The target is a bacterial dodecin domain-containing protein.

Target sequence: MKDKKKKKSKDEVISAASATESSGSVGSVARVTEIIASSPTSFEDAVAVGVARACKTLQNVTGAWVQDQKVDVADGKITAFRVNLKVTFILND

Starting binder sequence: DSLPDNPESRRQAAVAGKILFKAINKAFSVRRKGRGKLSKSEMRAKYRKTFNSAKRAIRKNPNLSARVKRFFINRVDELLRAFLAQ

Predicted structure:
């Protein structure tokens, strides 16, 4: 089931099997994906929106960090607070 | 849905947002430390405790308007549902 679709990725396959030339170590594999979220209210709310969405679509979300913050401006006013999040999640067996 | 766009609302949103951040980070820590060690029921109880504590902190904050409190309490509930869904 390695490269099944997207969210059904139980792809931990390599951790144990490749004791051979797997220069990698044995253990759980964490993946990082990028999520862009926005809020008309604040950067903190934008992060909350992004985290909630990530938890609904990914398994075992264990962390997120803000890589970038931007604002949308129209007519001299901030109209949106945007965050670029890197979200960490762990693949299930 | 959205808060009024003015400096006071933005200041209060930042205050409530920090409480929200603290709860999110604690919920992640619960998951990292409990994964593979705690039952699903135990994990869910810890998530409820975490986000209920955040709601209490928002509710009792005298520097937040009722509107800001309601907005962010709703966001906390959304987060709790998202963590429980995993």

All structures and changes in binding described here are computed predictions, not measurements.

## Trial 1: position 21

Changing the binder's phenylalanine 21 to lysine is predicted to be tolerated, with no real gain, so the starting design remains the running best. Phe21, in helix 1, rests against target Glu44 and Val47. The lysine finds no lasting partner, even in the acidic Glu44, and binder Arg10 loses contact with target Phe81. The aromatic ring appears dispensable.

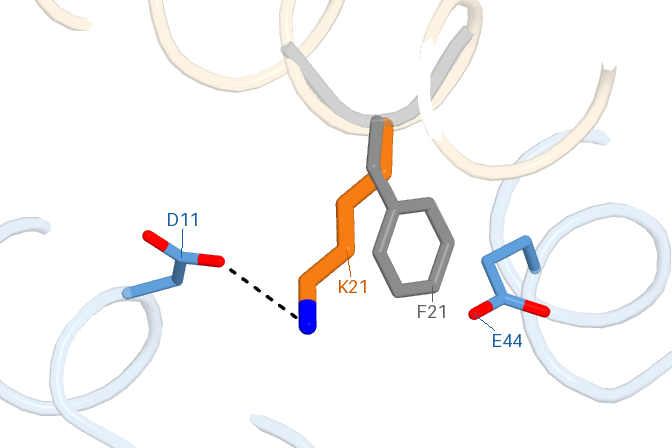
Phenylalanine 21 (gray) to lysine (orange) near target Asp11 and Glu44 (blue), with the old binder superimposed on the new pose. In every panel, a dashed line is a polar contact in that particular model; the description keeps to bonds found in a majority of the models.

## Trial 2: positions 32 and 83

Together, arginine 32 to asparagine and phenylalanine 83 to serine are predicted to impair binding severely, and both are dropped. In the running best, Arg32 on helix 1 hydrogen-bonds to the backbone of target Thr62, while Phe83 on helix 3 covers target Val51 and Cys55. The variant cannot be placed reliably. Lost reach, lost hydrophobic cover or both could be responsible.

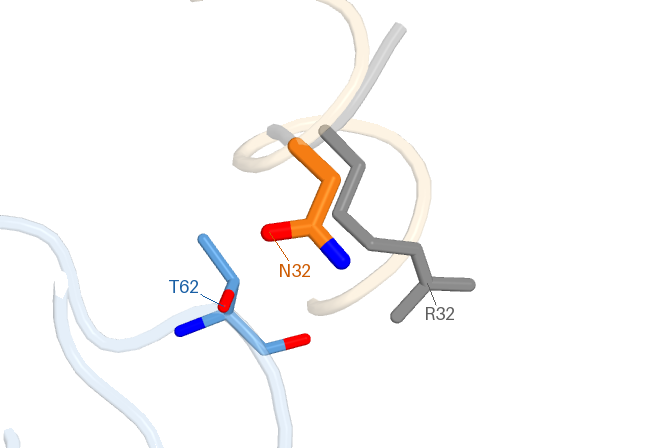
Arginine 32 to asparagine beside target Thr62, with the variant overlaid on the earlier pose.

## Trial 3: positions 21 and 31

Phenylalanine 21 to glutamine with arginine 31 to glutamine gives a large predicted gain and becomes the running best. Binder Gln21 keeps contact with target Glu44 but gives up Val47. Further along helix 1, Gln31 trades the arginine's hydrogen bond to the target's Val61 backbone for one to Asn60, and still touches Thr62.

Binder Arg35 also settles against target Asn60, while binder Gln86 loses its bonds to the backbone of target Cys55 and Leu58. A better fit around Asn60 is a plausible explanation, but neither substitution is tested alone.

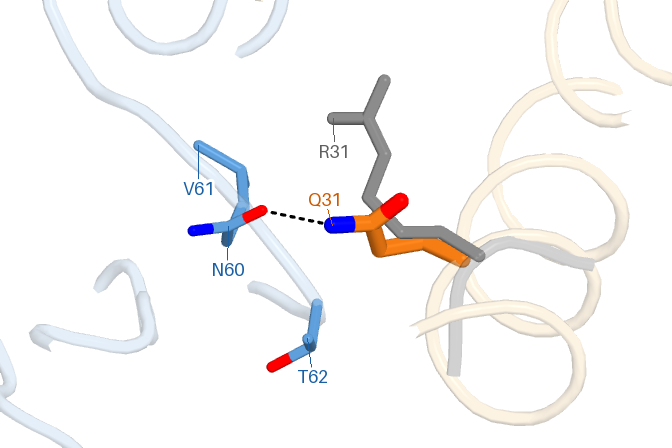
Arginine 31 to glutamine, with target Asn60, Val61 and Thr62.

## Trial 4: position 17

With glycine 17 changed to alanine, the design is far less likely to bind, by the model, and glycine stays. Gly17 in helix 1 only grazes target Glu44, yet the variant has no dependable pose. Alanine normally suits a helix, so the likelier problem is a lack of room for its methyl group.

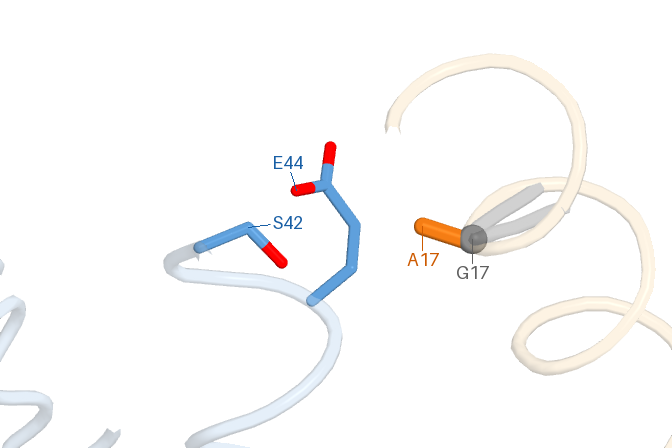
Glycine 17 to alanine near target Ser42 and Glu44, with the variant placed on the earlier pose.

## Trial 5: positions 5, 15 and 61

Aspartate 5 to asparagine, valine 15 to isoleucine and asparagine 61 to aspartate are jointly predicted to improve binding, and all are carried forward. In the binder's opening loop, Asn5 hydrogen-bonds to the backbone of target Ile78, where Asp5 had no stable partner. Binder positions 15 (helix 1) and 61 (a loop) make no persistent contact before or after. An amide can donate a hydrogen bond where a carboxylate cannot, which may explain the gain, though the other substitutions could contribute.

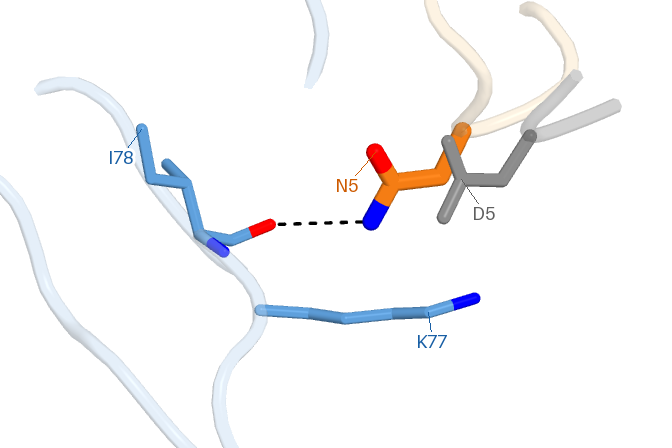
Aspartate 5 to asparagine, with target Lys77 and Ile78.

## Trial 6: positions 32 and 86

Arginine 32 to lysine plus glutamine 86 to methionine produces a large predicted loss and is discarded. The binder's terminal Gln86 lies against target Cys55 and now bonds to the backbone of Asn60 and Val61, which a methionine side chain cannot reproduce. Lysine keeps the charge of Arg32 but offers target Thr62 no guanidinium group. With no trustworthy pose, either substitution could be at fault.

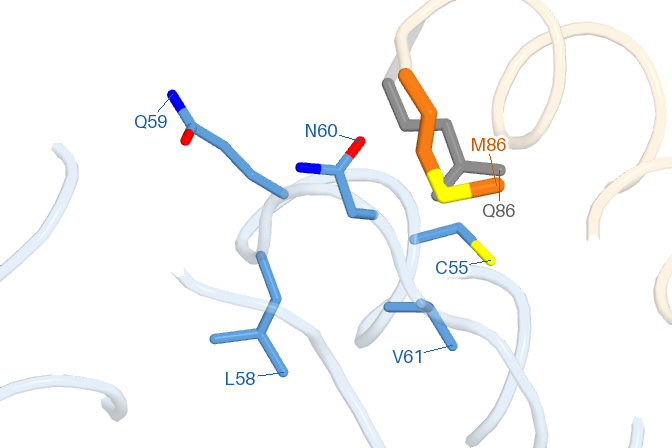
Glutamine 86 to methionine, with target Cys55 and the loop from Leu58 to Val61.

## Trial 7: positions 25 and 86

The pairing of asparagine 25 to tyrosine and glutamine 86 to tryptophan is predicted to be very damaging, so the running best stands. Asn25 in helix 1 bonds to the backbone of target Glu12 and Val13, much as binder Gln86 does at target Asn60 and Val61. Bulky rings may fit poorly in these polar sites, but the variant yields no reliable complex to inspect.

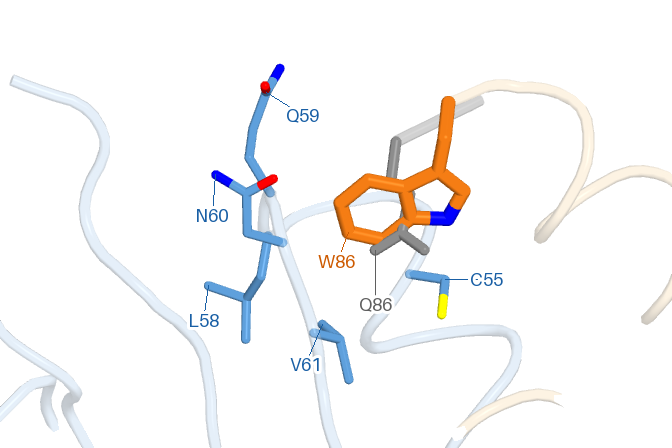
Glutamine 86 to tryptophan, with target Cys55 and Leu58 through Val61.

## Trial 8: positions 22 and 28

Substituting lysine 22 to serine and phenylalanine 28 to threonine, both in helix 1, is predicted to impair binding greatly, and neither is kept. Position 22 has no regular target partner in either form. Phe28 spans target Val51, Val61, Thr62, Gly63 and Ala64, whereas threonine reaches only Thr62 and Gly63. Uncovering the valines probably costs more than binder Gln31 recovers by newly touching target Val61.

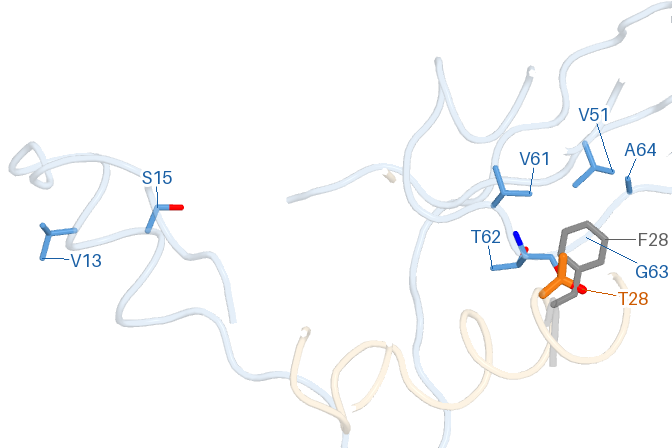
Phenylalanine 28 to threonine, with target residues including Val51 and Val61 through Ala64.

## Trial 9: positions 2, 20 and 32

Serine 2 to arginine, leucine 20 to glutamine and arginine 32 to tyrosine bring a large predicted loss and are set aside. Ser2 in the binder's opening loop merely brushes target Pro40, while Leu20 in helix 1 sits against target Ala48. Glutamine would make that hydrophobic contact polar, and tyrosine may not preserve the bond to target Thr62. No convincing pose emerges, and the effects cannot be separated.

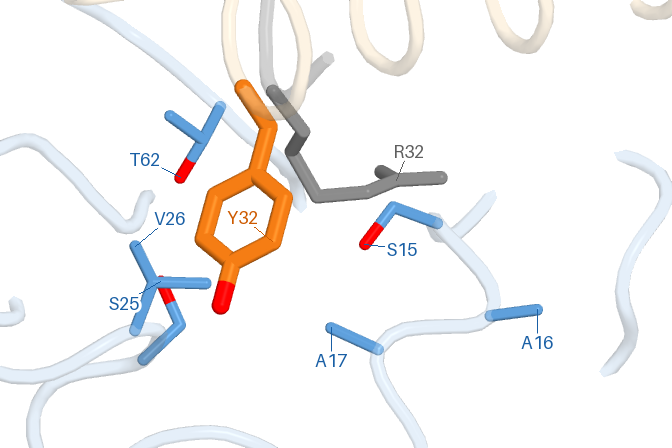
Arginine 32 to tyrosine, overlaid on the earlier pose, with target residues including Ser15, Val26 and Thr62.

## Trial 10: position 32

On its own, arginine 32 to alanine makes the design much less likely to bind, by the model, so arginine is retained. Alanine loses both the packing and the backbone hydrogen bond at target Thr62. Along helix 1, Leu20, Ile24 and Phe28 also let go of target Ala48, Val51 and Ala64, respectively, and new contacts from binder Leu3, Gln31 and Phe72 do not compensate. Arg32 seems to help seat the helix, consistent with the earlier trials that replace it.

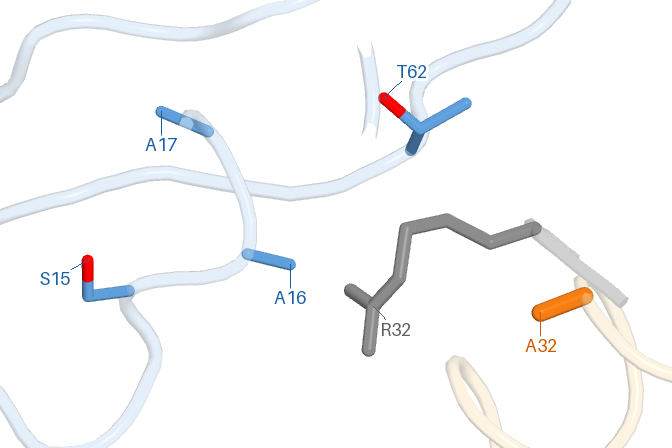
Arginine 32 to alanine, with target Ser15, Ala16, Ala17 and Thr62.

## Trial 11: position 21

Glutamine 21 to leucine is predicted to be advantageous and joins the running best. The glutamine touches target Val13 and Glu44; leucine keeps Glu44 and recovers the Val47 contact that phenylalanine made. On helix 3, binder Glu78 gains a salt bridge to target Lys56. Aliphatic packing against valine plausibly helps, although the tolerance of lysine in the first trial suggests that this contact is optional.

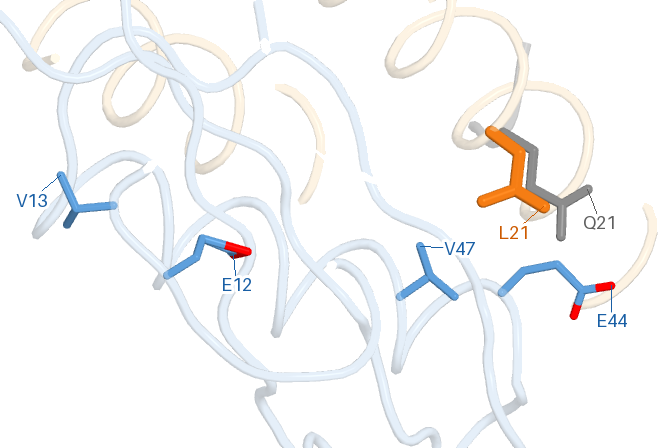
Glutamine 21 to leucine, with target Glu12, Val13, Glu44 and Val47.

## Trial 12: positions 3, 10 and 31

Combining leucine 3 to valine, arginine 10 to valine and glutamine 31 to arginine is predicted to impair binding, and none is adopted. Val3 in the binder's opening loop sits more firmly on target Thr41, while Val10 in helix 1 loses the arginine's glancing contacts with target Thr41, Ile78 and Phe81.

Binder Arg31 leaves target Asn60 for the Val61 backbone, and binder Gln86 exchanges its bond to Asn60 for bonds to the backbone of target Cys55 and Leu58. This partly reverses the third trial and again hints that engaging Asn60 matters, without isolating it.

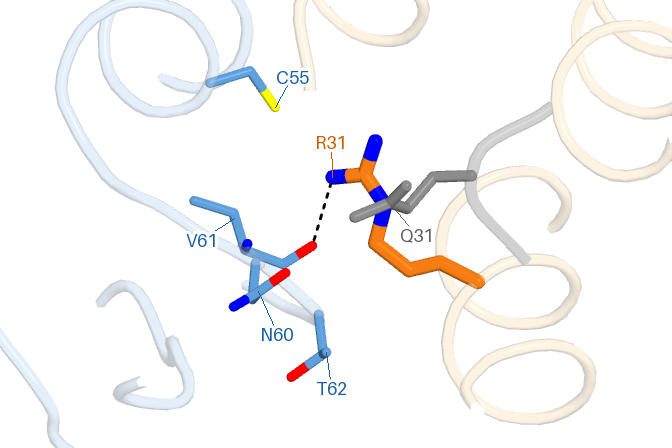
Glutamine 31 to arginine, with target Cys55, Asn60, Val61 and Thr62.

## Trial 13: positions 21, 28 and 71

Leucine 21 to arginine, phenylalanine 28 to tryptophan and phenylalanine 71 to glutamine are together predicted to be highly damaging, leaving the running best unchanged. Each alters a packing residue of the binder: Leu21 at target Glu44 and Val47, Phe28 around target Val51 and Val61, and Phe71 of helix 3 at target Asp45. Added polarity or bulk could be the cause, but the pose is too uncertain to say.

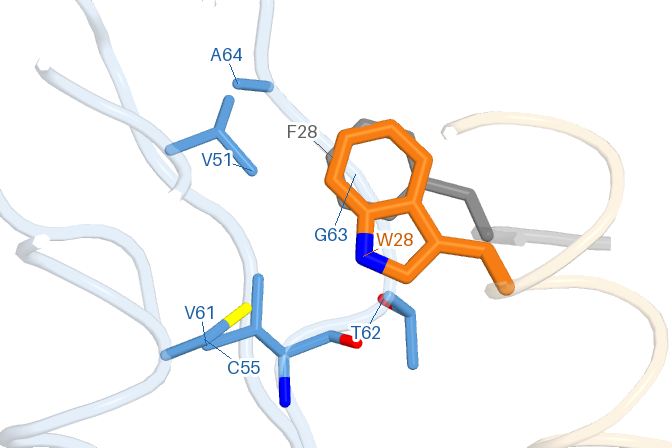
Phenylalanine 28 to tryptophan, with target Val51, Cys55 and Val61 through Ala64.

## Trial 14: position 28

Taken alone, phenylalanine 28 to tryptophan gives a large predicted loss, and phenylalanine stays. The indole keeps the old partners, reaches target Ile14 and bonds to the backbone of target Val61. However, binder Gln31 shifts its hydrogen bond from target Asn60 to Val61, and binder Arg32 loses target Thr62 entirely. The larger ring appears to gain its contacts at its neighbours' expense.

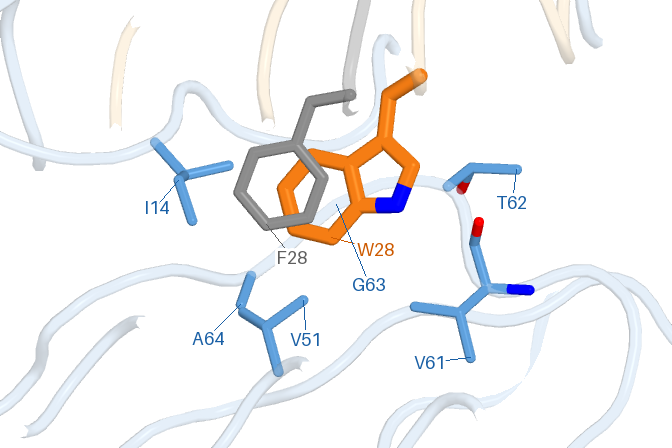
Phenylalanine 28 to tryptophan, with target Ile14, Val51 and Val61 through Ala64.

## Trial 15: position 68

Valine 68 to threonine is predicted to be roughly neutral and is not carried forward. Neither side chain engages the target steadily from this spot in helix 3, and their shapes are similar. The salt bridge from binder Glu78 to target Lys56 disappears, which suggests it contributes little.

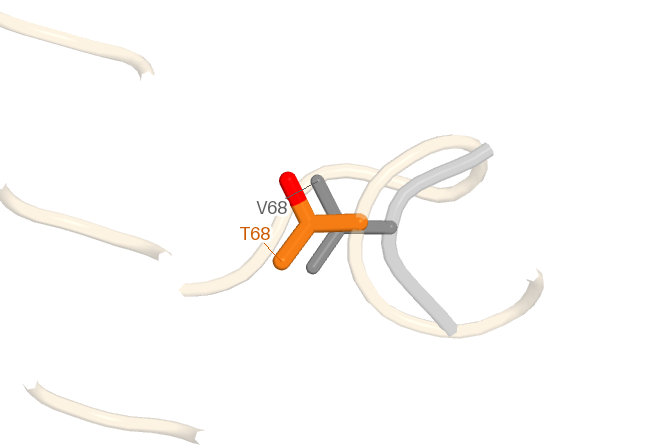
Valine 68 to threonine, with no target residue near enough to be drawn.

## Trial 16: positions 28 and 31

After phenylalanine 28 to asparagine and glutamine 31 to serine, the design is far less likely to bind, by the model, and both are rejected. Like threonine before it, binder Asn28 touches only target Thr62 and Gly63. Binder Ser31 bonds to the target's Val61 backbone instead of Asn60, and binder Arg35 leaves Asn60 too. These smaller side chains probably sacrifice both the hydrophobic patch and the hold on Asn60.

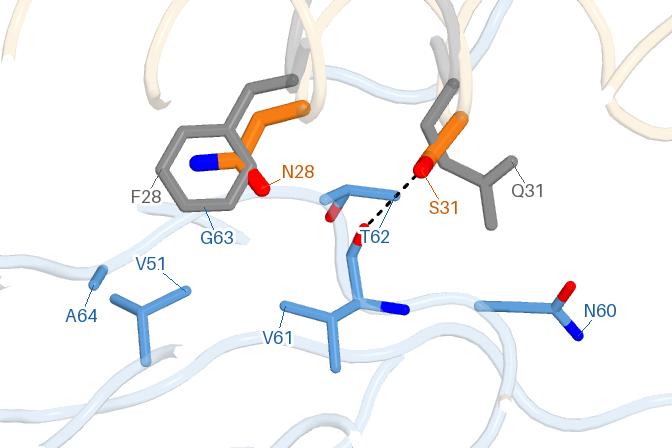
Phenylalanine 28 to asparagine and glutamine 31 to serine, with target Val51 and Asn60 through Ala64.

## Trial 17: positions 13 and 28

Alanine 13 to asparagine with phenylalanine 28 to histidine is predicted to impair binding sharply, and the running best holds. Ala13 in helix 1 skims target Thr41 and Ser42, where asparagine might be crowded. Histidine keeps a ring, but a smaller and more polar one than the target's valines seem to prefer. Both explanations are tentative, since the variant has no well-defined pose.

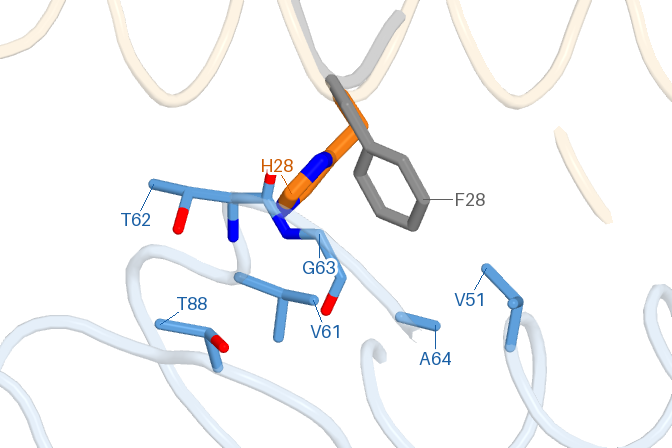
Phenylalanine 28 to histidine, overlaid on the earlier pose, with target Val51, Val61 through Ala64, and Thr88.

## The final design and what the target wants

The best design overall comes from trial 11: DSLPNNPESRRQAAIAGKILLKAINKAFSVQRKGRGKLSKSEMRAKYRKTFNSAKRAIRKDPNLSARVKRFFINRVDELLRAFLAQ

It shows a large predicted gain over the start and carries aspartate 5 to asparagine, valine 15 to isoleucine, phenylalanine 21 to leucine, arginine 31 to glutamine and asparagine 61 to aspartate.

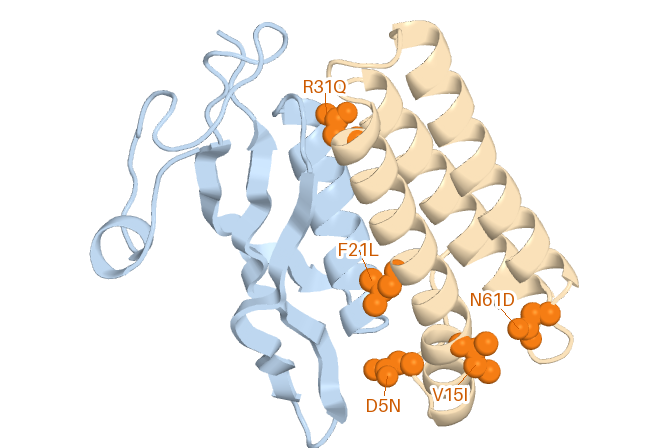
The final complex, with the target pale blue, the binder pale orange and the side chains that differ from the start as orange spheres.

The predictions favor a hydrophobic face against the target helix bearing Val47, Ala48, Val51, Ala52 and Cys55. The binder supplies it through Leu20, Leu21, Ile24, Leu79, Ala82 and Phe83, with its Arg75 forming a salt bridge to target Asp45, although most of these positions are never tested singly. The clearest preferences in the binder are phenylalanine at 28 to span target Val51 and Val61 through Ala64, arginine at 32 to reach the target's Thr62 backbone, and glycine at 17. Leucine is also favored over glutamine at 21.

Around that core, combined substitutions point less firmly to neutral amides: binder Gln31 for target Asn60, binder Gln86 for the backbone of the same loop, and binder Asn5 for the backbone of target Ile78. The predictions argue against adding bulk at 17, replacing Arg32, or making position 28 smaller and polar. They also disfavor enlarging it to tryptophan, whose extra contacts come with the loss of neighbouring hydrogen bonds.